Mutations in a nanobody designed against NADH dehydrogenase [ubiquinone] 1 alpha subcomplex subunit 2

Target sequence: MAAAVVRGLGSALAKNLREIRIHVCQTSAASKGTRDFVEQHYVDLKRANADFPILVRECSGVEARLWARYDLGKERSVSLDNMSVDQVAQSLHTLVQAKP

Starting nanobody, numbered sequentially like the target: QVQLVESGGGLVQAGGSLRLSCAASGLEFEFYGMGWFRQAPGKEREFVAAIRMFGGINYADSVKGRFTISRDNSKNTQYLQMNSLKPEDTAVYYCAAGRKLRLIRESDYAYWGQGTQVTVSS

Co-folded model of the target and the binder:
Amino acid sequence: MAAAVVRGLGSALAKNLREIRIHVCQTSAASKGTRDFVEQHYVDLKRANADFPILVRECSGVEARLWARYDLGKERSVSLDNMSVDQVAQSLHTLVQAKP
Amino acid sequence: QVQLVESGGGLVQAGGSLRLSCAASGLEFEFYGMGWFRQAPGKEREFVAAIRMFGGINYADSVKGRFTISRDNSKNTQYLQMNSLKPEDTAVYYCAAGRKLRLIRESDYAYWGQGTQVTVSS
Repeated sequence: MAAAVVRGLGSALAKNLREIRIHVCQTSAASKGTRDFVEQHYVDLKRANADFPILVRECSGVEARLWARYDLGKERSVSLDNMSVDQVAQSLHTLVQAKP
Repeated sequence: QVQLVESGGGLVQAGGSLRLSCAASGLEFEFYGMGWFRQAPGKEREFVAAIRMFGGINYADSVKGRFTISRDNSKNTQYLQMNSLKPEDTAVYYCAAGRKLRLIRESDYAYWGQGTQVTVSS
């Protein structure tokens, strides 16, 4: 599921977004799905979107959270705590499709 | 073919410094976290330091404040600066590479170098 979502996004991140940020704890159970998503899919996503900023911040004890920046400085975020890899991928897809 | 080649080991007096290097080939270095482990004779191999691909760093308590890990992605190389060396730092030091975000266990690493000897005399 997550792999199909990432493939479906392809090289299209910059069409609607200007930047993605992911905050993740290196060790917590709550961040496990986010860690798994980054470990499994970051390289493919970055290769497909080489000039697009995908920023990953690893901080001890941090809430796992996905941030998207759009035009005119508008941002949205969603908590990724306790999500599976598939739920993280769906959250990214939702933010990519959003029109704030 | 992934290869990790350590260099910079040797004999040094207690209180001295050494800088270890690990040159990597056969992998996209920027997408790997890098680590150092060490093994003294008759002991289990132990974690020393790791630097992850997004810049996060961990040290074993026994080396914190004395050792500094760094990397240069343009040279496919990681480094371990070892200061204030003690006889108990004597070991074979191994370079390792992996894709896990947590890189403190041996099982988190996919590739290993052959090791370089560090000997700290009193």

All structures and binding effects described here come from computation, not measurement.

1. R52Q/F54Y changes CDR2 of the starting binder, the first parent. Its Arg52 forms a salt bridge with target Glu58, and its Phe54 packs against target Val38, Tyr42 and Val56. With both mutations applied, binding is predicted to go down. The candidate has no reliable pose. A hydroxyl may be poorly suited to the largely nonpolar site around Phe54, but the two effects cannot be separated.

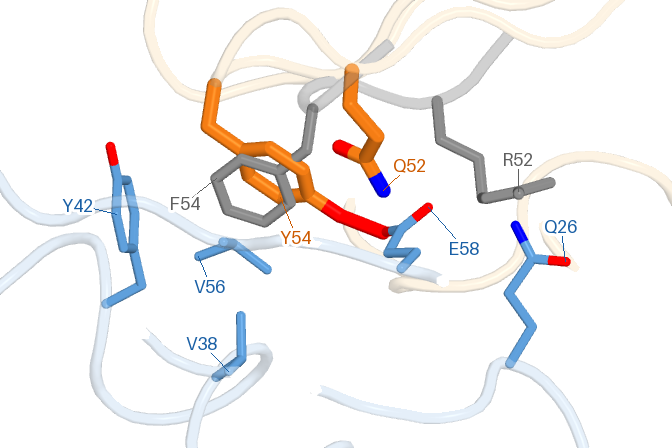
R52Q/F54Y near target Val38, Tyr42, Val56 and Glu58, with old side chains gray, new ones orange and target residues blue. Each close-up shows one of several predicted models, with close polar atoms joined by dashes; a bond that most other predictions lack is treated as absent in the text.

2. E28S/L101V replaces Glu28 in CDR1, which pairs with target Arg47, and Leu101 in CDR3, which lies against target Arg35, Val38 and Glu39 and hydrogen-bonds to Glu39 through its backbone. Predicted affinity goes down. The binder shifts: Ser28 makes no lasting contact, Val101 meets target Gln40, and Arg52 leaves target Glu58 for Asp36 and Glu39. The lost charge pair, the shorter side chain at 101, or both may loosen the original arrangement.

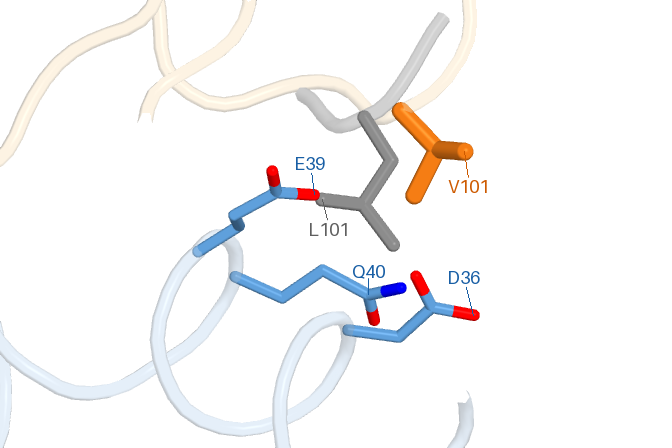
L101V with target Asp36, Glu39 and Gln40, the old binder laid onto the new pose.

3. F31E/R102K alters Phe31 in CDR1, which rests on target Tyr42 and Val43, and Arg102 in CDR3, which only grazes target Gln26, Thr27 and Glu39. The prediction places this candidate far below the parent. No dependable pose emerges. A carboxylate is probably a poor substitute for a ring on this hydrophobic patch, although R102K may contribute.

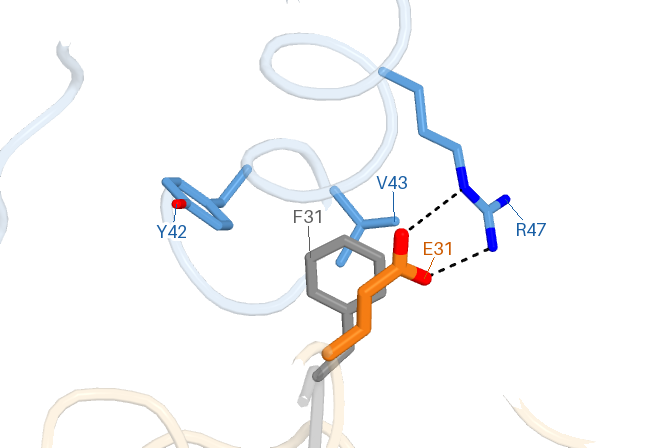
F31E beside target Tyr42, Val43 and Arg47.

4. L101I/R102K makes conservative changes to binder Leu101, seated on the target helix at Arg35, Val38 and Glu39, and to the lightly engaged Arg102. Affinity is estimated to be lower than the parent's. The binder's placement is uncertain. Isoleucine, like valine, branches next to the backbone and may fit less well than leucine, but Lys102 could also be responsible.

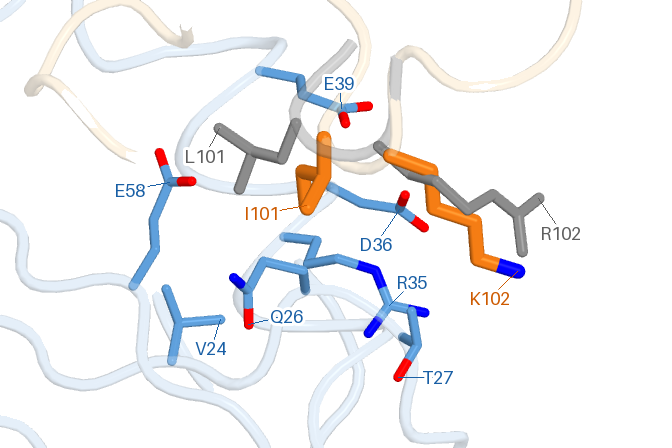
L101I/R102K laid onto the parent's pose, near target Gln26, Thr27, Arg35 and Glu39.

5. F31Q/K100L removes the binder ring that covers target Tyr42 and Val43, along with the CDR3 lysine that leans on target Glu39. For this pair, modelled binding goes down. The model does not settle on a pose. Glutamine offers less nonpolar surface than phenylalanine, and leucine gives up a positive charge beside an acidic residue, so either could account for the loss.

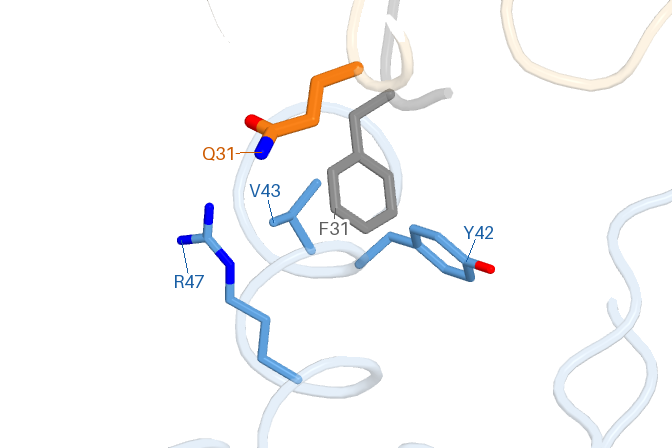
F31Q beside target Tyr42, Val43 and Arg47.

6. F54H/R99Y changes binder Phe54, which contacts target Val38, Tyr42 and Val56, and Arg99 in CDR3, which sits near the like charge of target Arg47. If these mutations are made, binding is expected to fall sharply. No trustworthy pose results. The smaller, more polar histidine may cover the hydrophobic site poorly, and removing the like charge brings no net benefit in this pairing.

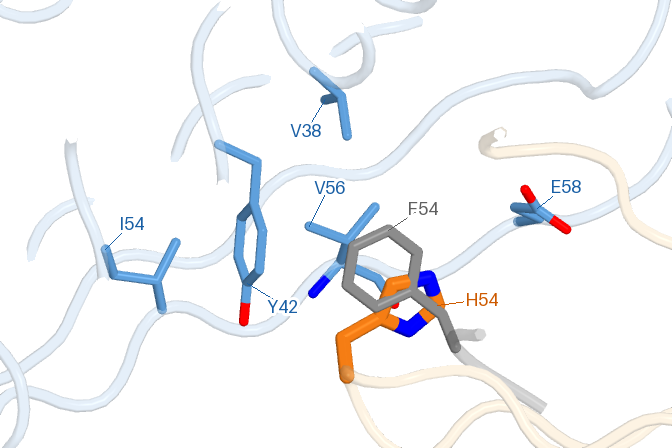
F54H among target Val38, Tyr42, Ile54, Val56 and Glu58.

7. F31S/L101N puts small polar residues in place of binder Phe31, on target Tyr42 and Val43, and Leu101, on target Arg35, Val38 and Glu39. Predicted affinity drops steeply. The candidate cannot be placed with confidence, plausibly because it loses hydrophobic packing at both ends of this stretch of helix.

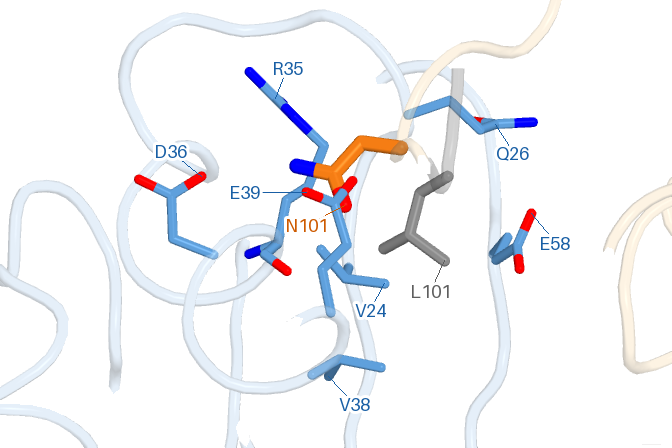
L101N laid onto the parent's pose, near target Arg35, Val38, Glu39 and Glu58.

8. N58D/R102L changes binder Asn58 in CDR2, which has no stable contact with the target, and Arg102, which brushes target Gln26, Thr27 and Glu39. The computed ranking puts this candidate above the parent. Asp58 stays clear of the target, while Leu102 packs against target Thr27. A compact nonpolar side chain may settle here more readily than arginine, though an indirect effect of Asp58 is possible. Both mutations pass into the new parent.

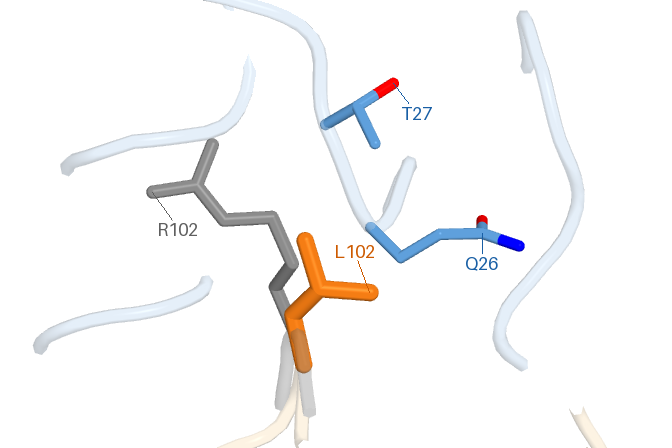
R102L beside target Gln26 and Thr27.

9. R52K/L101M replaces the binder arginine paired with target Glu58 and the leucine on target Arg35, Val38 and Glu39. Affinity is estimated to be close to the parent's. Lys52 keeps the salt bridge, and Met101 keeps the leucine's packing and backbone hydrogen bond while also reaching target Glu58. Binder Phe31 gains contact with target Arg47, and Phe54 loses a contact it has with Glu58 in this parent. Charge and hydrophobic bulk are preserved, which probably explains the tolerance. Neither mutation is kept.

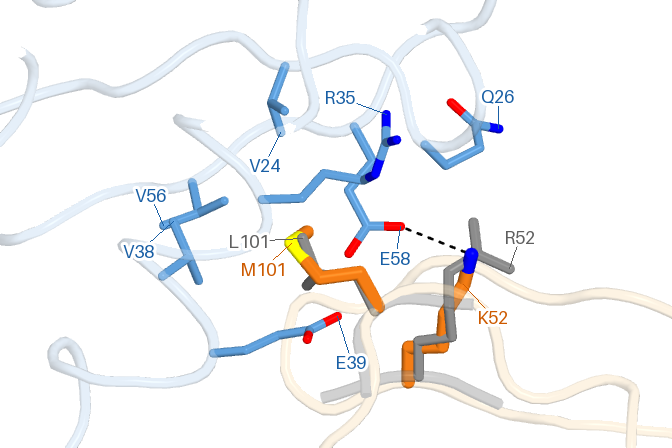
R52K/L101M with target Arg35, Val38, Glu39 and Glu58.

10. R52A/L101R trims the binder side chain that pairs with target Glu58 and puts a charge where Leu101 meets target Arg35, Val38 and Glu39. Here, modelled binding goes down by a large margin. The pose is unresolved. Alanine offers Glu58 no polar partner, and arginine at 101 would bring a positive charge close to target Val38 and Arg35, so both may be costly.

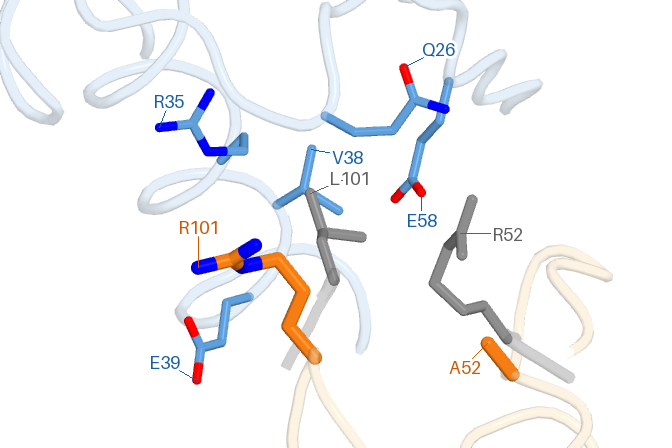
R52A/L101R with target Arg35, Val38, Glu39 and Glu58.

11. F31V/M53I changes binder Phe31, which in this parent touches target Tyr42, Val43 and Lys46, and Met53 in CDR2, which also lies on Tyr42. With these applied, binding is predicted to weaken. Val31 retains only target Val43, Ile53 makes no persistent contact, and binder Arg52 no longer packs against target Glu58. Both replacements are hydrophobic, which suggests that reach and shape also matter around Tyr42.

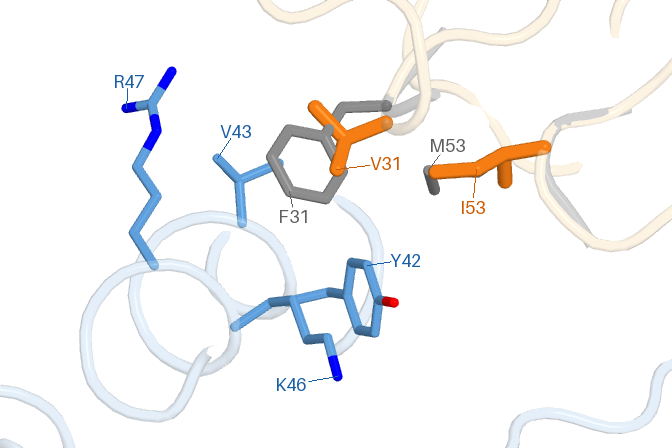
F31V/M53I near target Tyr42, Val43, Lys46 and Arg47.

12. R52K/L101R again changes binder Arg52, the partner of target Glu58, and Leu101, on target Arg35, Val38 and Glu39. Predicted affinity falls a long way, and no credible pose is found. This candidate differs from R52K/L101M only at position 101, so the drop can be assigned to arginine there. The site probably needs a nonpolar side chain, and target Arg35 may repel the added charge.

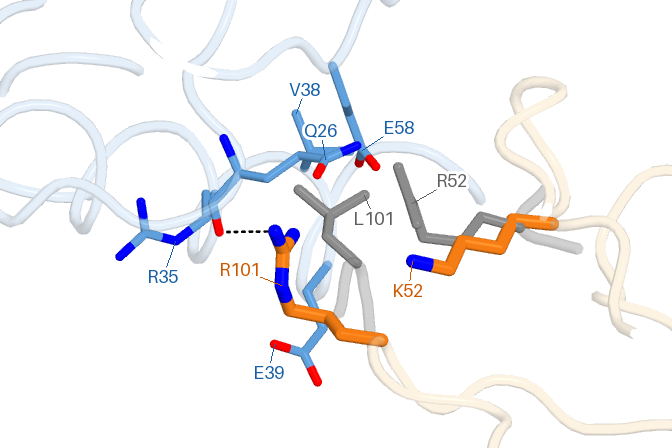
R52K/L101R with target Arg35, Val38, Glu39 and Glu58.

13. F54Y/R99K adds a hydroxyl to binder Phe54, now against target Val38, Tyr42, Val56 and Glu58, and shortens Arg99, near target Arg47. The prediction places this candidate well below the parent. Tyr54 keeps the ring's contacts and adds a hydrogen bond to target Glu58, while Lys99 just grazes target Glu39. Binder Phe31 trades target Tyr42 for Arg47. These contacts do not explain so large a loss.

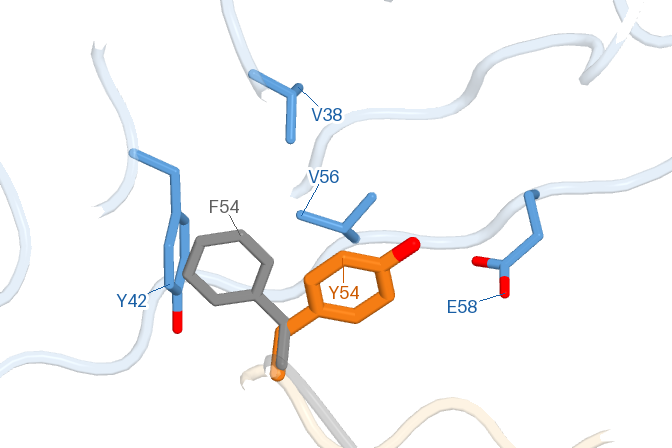
F54Y with target Val38, Tyr42, Val56 and Glu58, the old binder laid onto the new pose.

14. R99D/K100S reverses the charge of binder Arg99, near target Arg47, and removes that of Lys100, beside target Glu39. Affinity is estimated to be much lower than the parent's. The model gives no reliable placement. Although aspartate could in principle attract Arg47, the pair makes CDR3 more negative next to Glu39, which may be the larger effect.

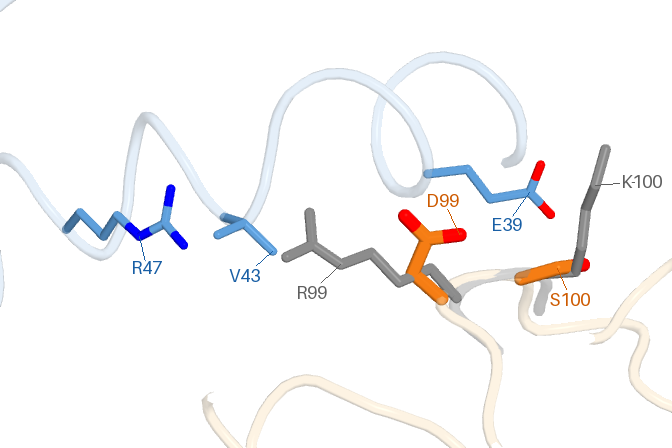
R99D/K100S laid onto the parent's pose, near target Glu39, Val43 and Arg47.

15. R52S/I104T shortens binder Arg52, which packs and forms a salt bridge with target Glu58, and changes Ile104 in CDR3, which has no regular target contact. For this pair, modelled binding goes up. Ser52 hydrogen-bonds to Glu58, and Thr104 remains off the interface. The salt bridge is therefore dispensable in this setting. A small hydroxyl may satisfy Glu58 with less loss of side-chain freedom, although Thr104 could share the credit. The candidate becomes the parent.

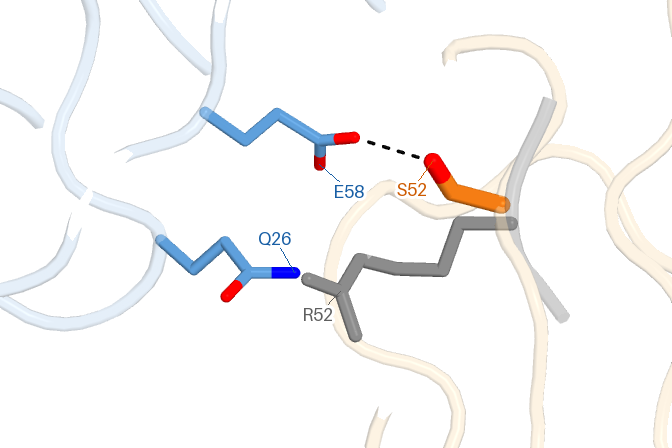
R52S beside target Gln26 and Glu58.

16. K100R/L103A changes two CDR3 residues: Lys100, which in this parent only skims target Glu39, and Leu103, which makes no sustained contact. If both are applied, binding is predicted to go up. Arg100 packs against target Glu39 and Val43 and hydrogen-bonds with Glu39, using backbone atoms on both sides. Ala103 stays out of contact. Binder Arg99 now rests on Glu39, away from target Arg47, while Leu101 packs on target Glu58 and the Leu102 backbone hydrogen-bonds to it. Binder Phe31 gives up target Tyr42 and Lys46. Closer seating of CDR3 probably outweighs that loss, and either mutation could promote it. Both are kept.

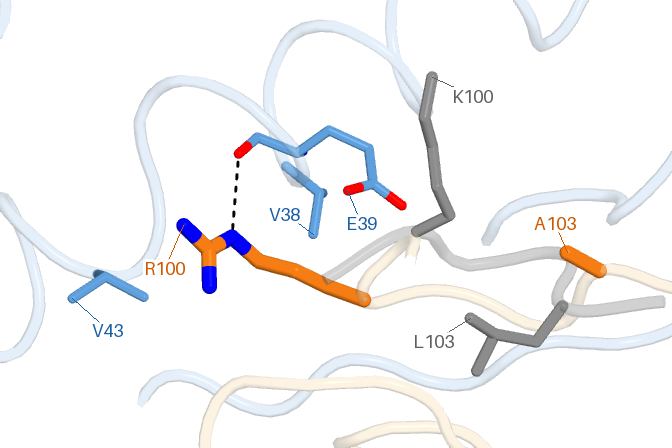
K100R/L103A with target Val38, Glu39 and Val43.

This last candidate, carrying R52S/N58D/K100R/R102L/L103A/I104T, is the best overall. It is predicted to bind far better than the starting nanobody, and its interface is modelled with confidence.

Final sequence: QVQLVESGGGLVQAGGSLRLSCAASGLEFEFYGMGWFRQAPGKEREFVAAISMFGGIDYADSVKGRFTISRDNSKNTQYLQMNSLKPEDTAVYYCAAGRRLLATRESDYAYWGQGTQVTVSS

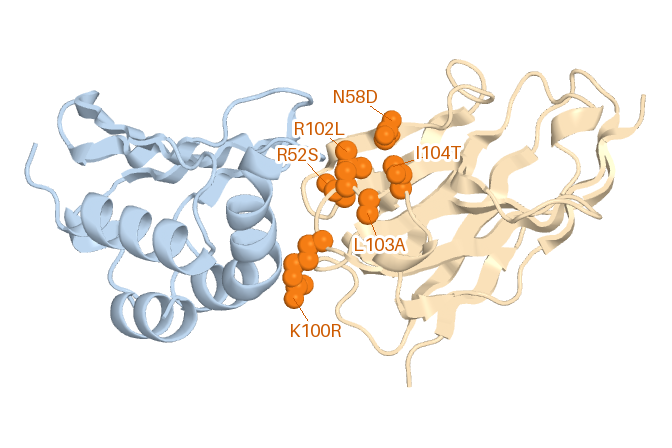
The final complex, with the target pale blue, the binder pale orange and side chains that differ from the start shown as orange spheres.

The predictions favor a binder that covers the target's helical face from Arg35 to Arg47 and the neighboring strand residues Val56 and Glu58. Hydrophobic packing comes from binder Phe54 on target Val38, Tyr42 and Val56, Met53 on Tyr42, Phe31 on Val43, and Leu101 on Arg35, Val38 and Glu58. Methionine also appears to serve at 101. Binder Leu102 extends the packing to the target loop at Gln26.

Among polar contacts, the predictions favor arginines at binder 99 and 100 against target Glu39, an acidic residue at 28 opposite target Arg47, and a hydrogen-bond donor at 52 for target Glu58, where serine suffices. The CDR3 backbone also bonds to both of these target glutamates. Binder Asp58, Ala103 and Thr104 accompany predicted gains without steady target contact, so their own value is unknown.

The clearest thing to avoid is arginine at binder 101. The predictions also disfavor candidates with asparagine, valine or isoleucine there, smaller or polar residues at 31, tyrosine or histidine at 54, and loss of the positive charges at 99 and 100. Because the mutations come in pairs, most of these preferences for single positions remain inferences.